Biochemist: What is the target, and how does the starting design sit on it?

The target, the C-terminal region of a Flavobacteriaceae transcriptional repressor: MVYPLYNDGNVYTILENTFLNSLKSFSLYEKKHGCPTNNLINEIGDHEKVYQRALKNIIEEWKTALIDLLERGKAENSIKKDISSTAVAVYLISSFEGIRGIRKLYDDDIVINDYLNGLSIYLKQLKH

The starting design, a 90-residue minibinder: MDELKEVIMRMAEIFASDNPKEEAQELLDEIENDEEFAEDITPLDIRAFEMIKNIVDNIDPDDDDYFMLLMQLATLLIVFAAAREERRQQ

Structural biologist: The structures are computed, and every effect on binding is a prediction from how a model judges the interface, not a measurement. The binder lies against the target with its third and fourth helices. Its M51, I55 and L76 cover the target's P36 and L40, and its V79 sits among the target's Y51, A54, L55 and I58. Binder D45 and N54 hydrogen-bond to target Y51 and Y29, while binder R47 and E86 form salt bridges with target E43 and R53.

Biochemist: What does L44->H do in the first round?

Structural biologist: It is predicted to boost binding and is carried forward. In the binder's third helix, leucine rests against the target's I44 and Y51. Histidine keeps that contact, reaches target H47 and hydrogen-bonds to target E48. Its polar ring plausibly suits a spot where greasy and charged groups meet.

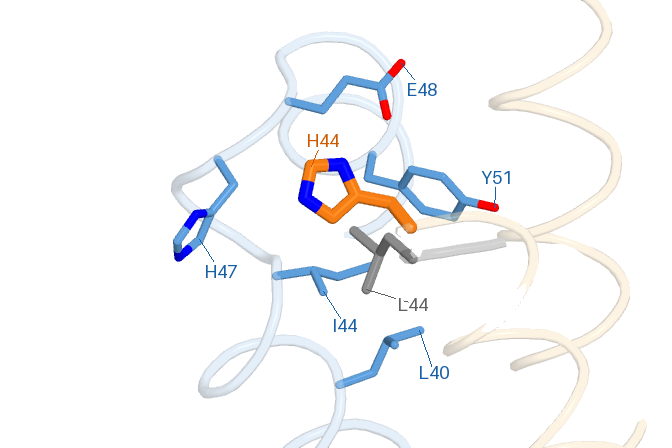
L44->H near target I44, H47, E48 and Y51, with the old side chain gray, the new one orange and the target's residues blue. Only one of the repeated predictions is pictured each time, with dashes for its possible hydrogen bonds; only those that persist from model to model count as bonds in the text.

Biochemist: How about V79->A?

Structural biologist: It ranks far lower than the best design so far. Valine, in the fourth helix, fills the space among target Y51, A54, L55 and I58, whereas alanine only grazes them. Losing its methyl groups probably leaves a hydrophobic hollow underfilled.

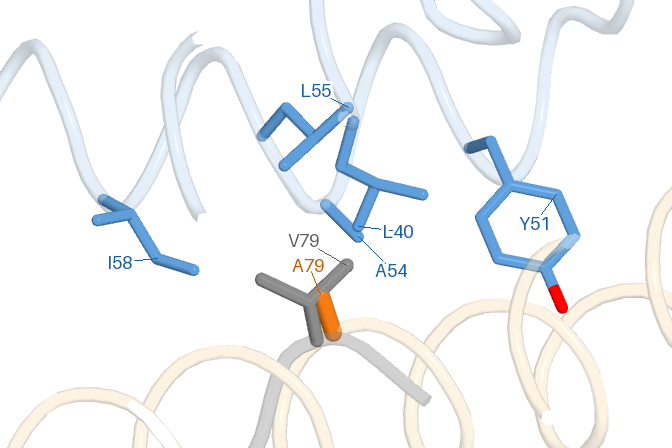
V79->A among target L40, Y51, A54, L55 and I58.

Biochemist: And D63->S/F80->H/E86->K together?

Structural biologist: Predicted affinity decreases sharply, and the binder has no reliable placement. Beforehand, its loop residue D63 hydrogen-bonds to the backbone of target L28, while in the fourth helix F80 skims target Y51 and E86 pairs with target R53. Lysine would turn that attraction into repulsion, though the blame cannot be assigned to one mutation.

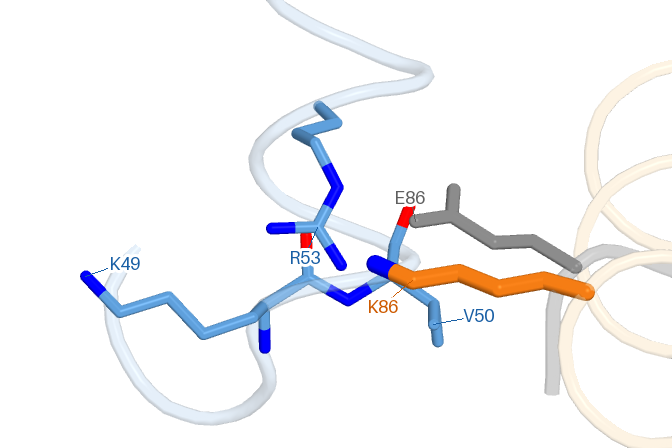
E86->K laid onto the earlier design's pose, near target K49, V50 and R53.

Biochemist: What comes of T42->V/R47->L/I55->V/L76->V?

Structural biologist: That set is predicted to bind much worse. Binder position 42, in a loop, stays at the fringe of target E48. Leucine at 47 touches target I44 but cannot keep arginine's salt bridge to E43. The smaller valines at 55 and 76 still meet target P36, and binder H44 loses its hold on target E48 and Y51. The lost polar contacts and a looser fit could both contribute.

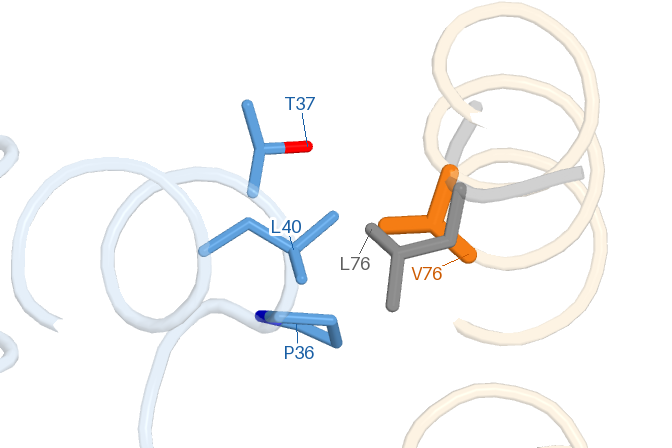
L76->V beside target P36, T37 and L40.

Biochemist: What about a larger side chain, I55->W?

Structural biologist: It is computed to be unfavorable. Tryptophan lies against target Y29 and P36, as isoleucine does from this third-helix position. But binder N54 loses its hydrogen bond to Y29, and binder D63 trades its bond to the target's L28 backbone for one to S27. The bulky ring may be nudging its neighbors out of place.

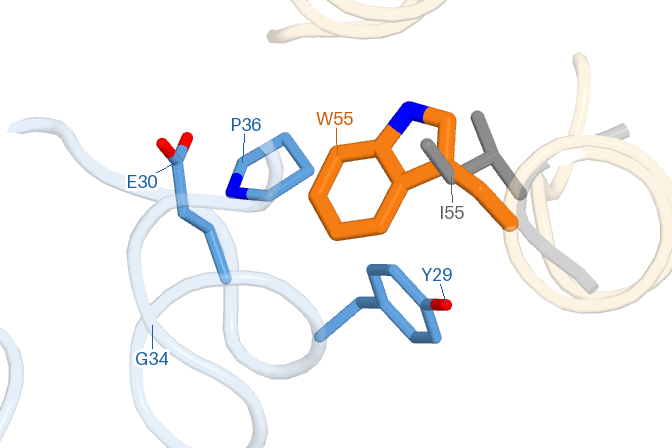
I55->W near target Y29, E30, G34 and P36.

Biochemist: Where does L76->E rank?

Structural biologist: Far lower, with no dependable binding arrangement. The fourth-helix leucine covers target P36 and T37. A glutamate there would probably have to shed water without gaining a positive partner, which is costly.

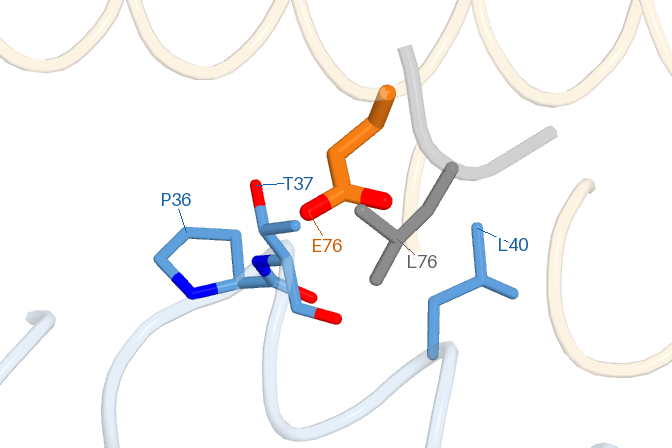
L76->E near target P36, T37 and L40.

Biochemist: The next round has M51->R/I55->Q/V79->K/R87->W.

Structural biologist: It is predicted to diminish binding greatly, and the model cannot settle on a complex. Binder M51, I55 and V79 ordinarily cover hydrophobic groups such as target L40, P36 and L55, and all become charged or polar. Tryptophan at 87, in the fourth helix, also cannot keep the salt bridge to target E48. Burying charge is a likely problem, but no mutation is isolated.

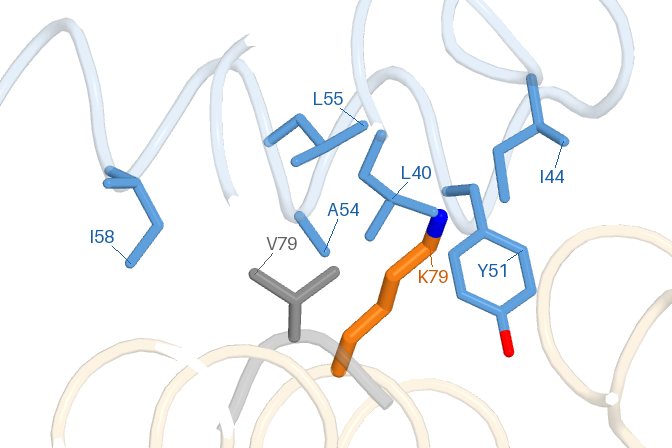
V79->K laid onto the earlier design's pose, among target L40, Y51, A54, L55 and I58.

Biochemist: How does D45->Y/R47->K/I55->Y/L69->K fare?

Structural biologist: It ranks far lower, and its position on the target is uncertain. The mutations remove the binder carboxylate that bonds to target Y51, shorten the partner of target E43, add bulk beside target P36, and put a charge where the fourth helix meets target Y29 and E30. Any of these could matter.

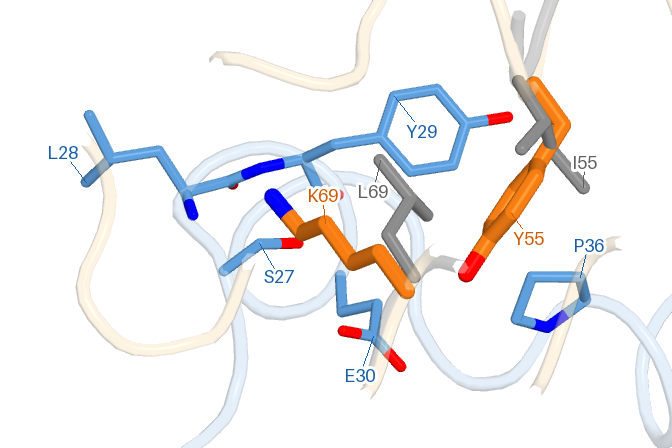
I55->Y/L69->K laid onto the earlier design's pose, near target Y29, E30 and P36.

Biochemist: And V79->M/E86->D/R87->I, all in the fourth helix?

Structural biologist: Predicted affinity decreases steeply, with no trustworthy pose to inspect. Methionine may be too long for valine's hollow beside target A54 and L55, aspartate may fall short of target R53, and isoleucine cannot pair with target E48. Their effects cannot be separated.

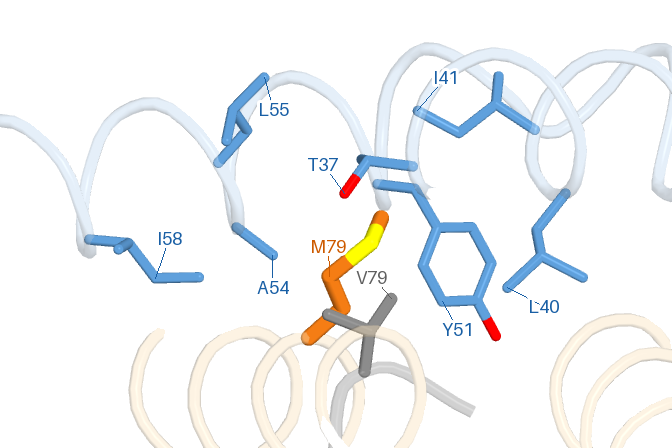
V79->M among target L40, Y51, A54, L55 and I58.

Biochemist: What happens with N58->F/L76->W/F80->D/E86->Q?

Structural biologist: The combination is computed to be very unfavorable and gives no convincing complex. Large rings replace binder N58, against target Y29, and binder L76, against target P36 and T37. Position 80 gains a charge near target Y51, and 86 loses the charge that pairs with target R53. Crowding and altered electrostatics are both plausible causes.

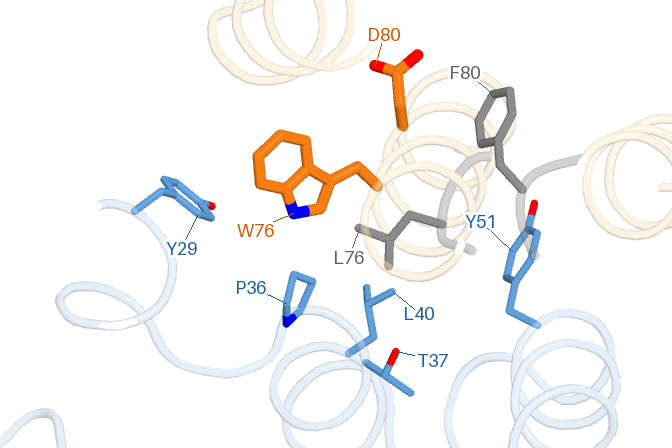
L76->W/F80->D near target P36, T37, L40 and Y51.

Biochemist: What does N54->F do alone?

Structural biologist: Predicted binding is about unchanged, so the best design so far still carries only L44->H. This third-helix position gives up its hydrogen bond to target Y29 and instead lays a ring against Y29 and H33. One kind of contact seems to compensate for the other.

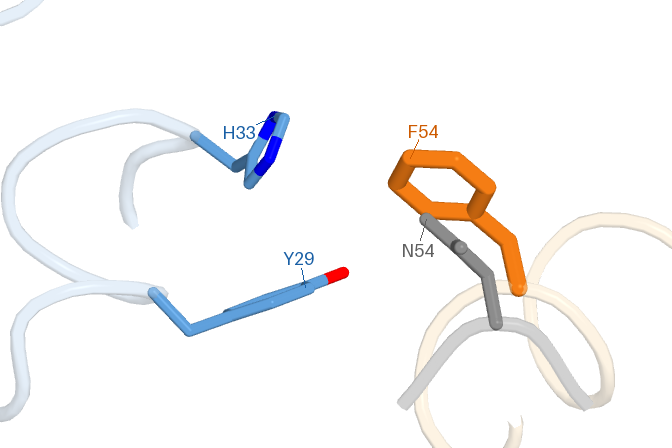
N54->F beside target Y29 and H33.

Biochemist: Now take P43->E/A48->V/N54->D/D65->S.

Structural biologist: Predicted affinity increases, and all four are carried forward. In the third helix, valine at 48 adds target L40 to alanine's contact with Y51, and aspartate at 54 keeps the hydrogen bond to target Y29 while nestling against it. In the loop, position 65 moves from touching target S25 to bonding with the S27 backbone, although binder D63 lets go. Binder position 43 makes no lasting contact either way. Fuller packing and the new loop bond may help, but the credit belongs to the set.

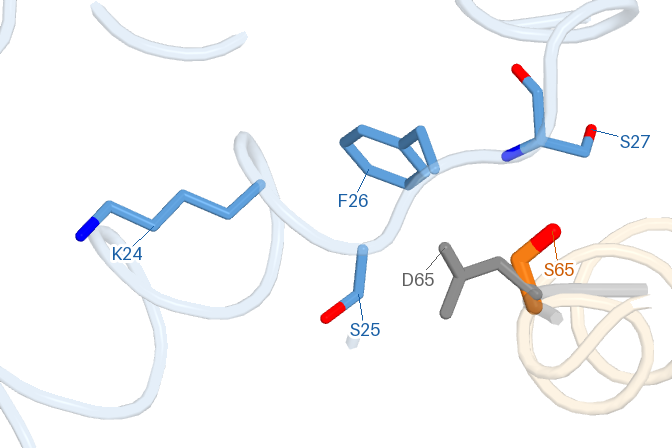
D65->S near target K24, S25, F26 and S27.

Biochemist: On that design, what is the effect of D45->M?

Structural biologist: It is predicted to bind far worse, and the binder loses any well-defined placement. The third-helix aspartate hydrogen-bonds to target Y51, which methionine is poorly equipped to do. Since this is a lone mutation, it suggests that bond is an important anchor.

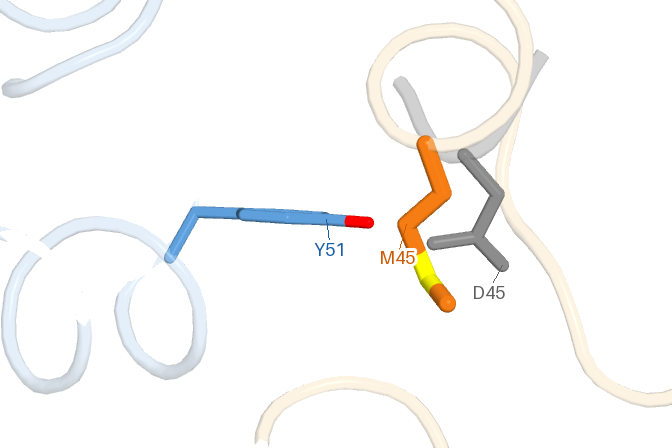
D45->M laid onto the earlier design's pose, beside target Y51.

Biochemist: What about V79->A in this newer background?

Structural biologist: It again ranks far lower. Alanine only brushes the target's Y51, A54, L55 and I58, and contacts shift elsewhere too, with binder M51 leaving target P36. The added bulk at binder position 48 apparently cannot make up for the gap.

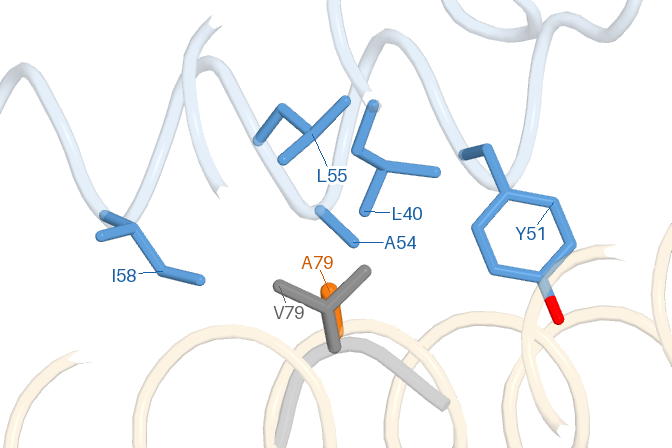
V79->A in the newer background, among target L40, Y51, A54, L55 and I58.

Biochemist: How does H44->I/Q72->D/A74->Q compare?

Structural biologist: It ranks higher and becomes the best design so far. Isoleucine at binder position 44 gives up the hydrogen bond to target E48 but lies against the target's I44, E48 and Y51, so that bond is dispensable in this setting. In the fourth helix, aspartate at 72 keeps glutamine's contact with target P36 and gains a salt bridge to target R100, despite the like charge of target E30 nearby. Position 74 stays clear of the target, and binder R87 loses its bridge to target E48. The R100 pairing is an appealing explanation, but it is not tested alone.

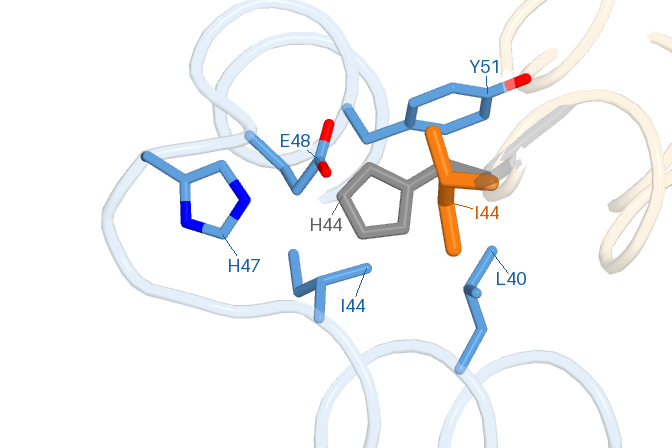
H44->I near target I44, H47, E48 and Y51.

Biochemist: And A12->G/F67->E/I78->T?

Structural biologist: The ranking is essentially level, and these are not kept. Binder position 12, in the first helix, has no steady contact. In the fourth helix, glutamate at 67 loses phenylalanine's contact with target Y3, and threonine at 78 skims target I58 just as isoleucine does. These positions appear peripheral.

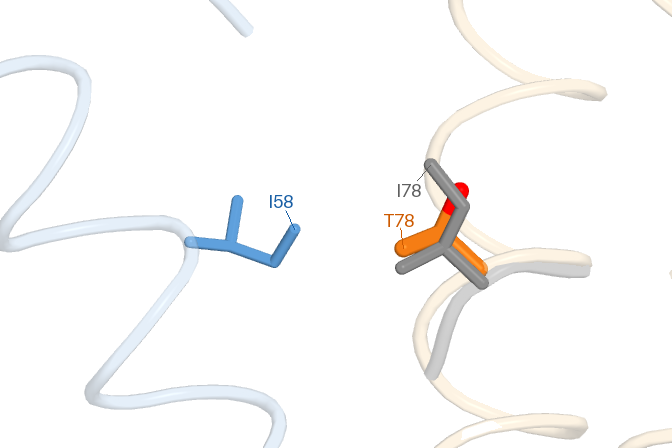
I78->T beside target I58.

Biochemist: Which design is best overall?

Structural biologist: The one carrying P43->E/L44->I/A48->V/N54->D/D65->S/Q72->D/A74->Q relative to the start. It is predicted to bind far better than the starting design, with a confidently modelled interface.

Its sequence: MDELKEVIMRMAEIFASDNPKEEAQELLDEIENDEEFAEDITEIDIRVFEMIKDIVDNIDPDDDSYFMLLMDLQTLLIVFAAAREERRQQ

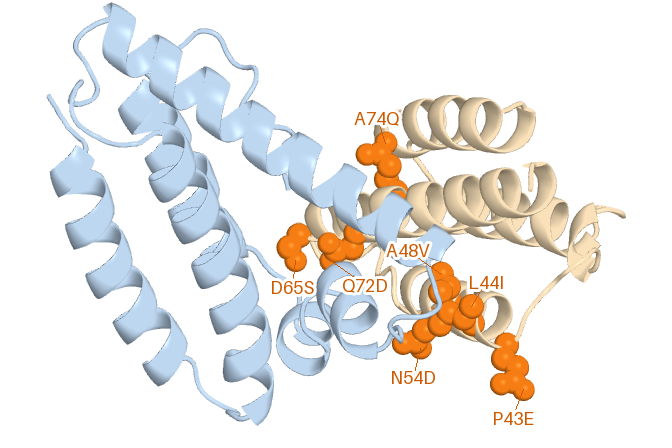
The whole final complex, with the target pale blue, the binder pale orange and the side chains that differ from the start as orange spheres.

Biochemist: So what does this target want from a binder?

Structural biologist: The predictions favor a closely fitted hydrophobic center: valine at binder position 79 among target Y51, A54, L55 and I58, with leucine at 76, isoleucine at 55, methionine at 51 and valine at 48 over target P36 and L40. Around it, they favor aspartate at 45 for target Y51.

The best design also pairs binder R47, D72 and E86 with target E43, R100 and R53, and bonds binder S65 to the target's backbone, though the evidence for these comes only from combined mutations. Binder position 44 accommodates histidine or isoleucine, and 54 accepts either a hydrogen-bonding side chain or an aromatic ring against target Y29.

The predictions argue against shrinking 79 to alanine, putting an acid at 76, enlarging 55 to tryptophan, or giving up the hydrogen bond at 45.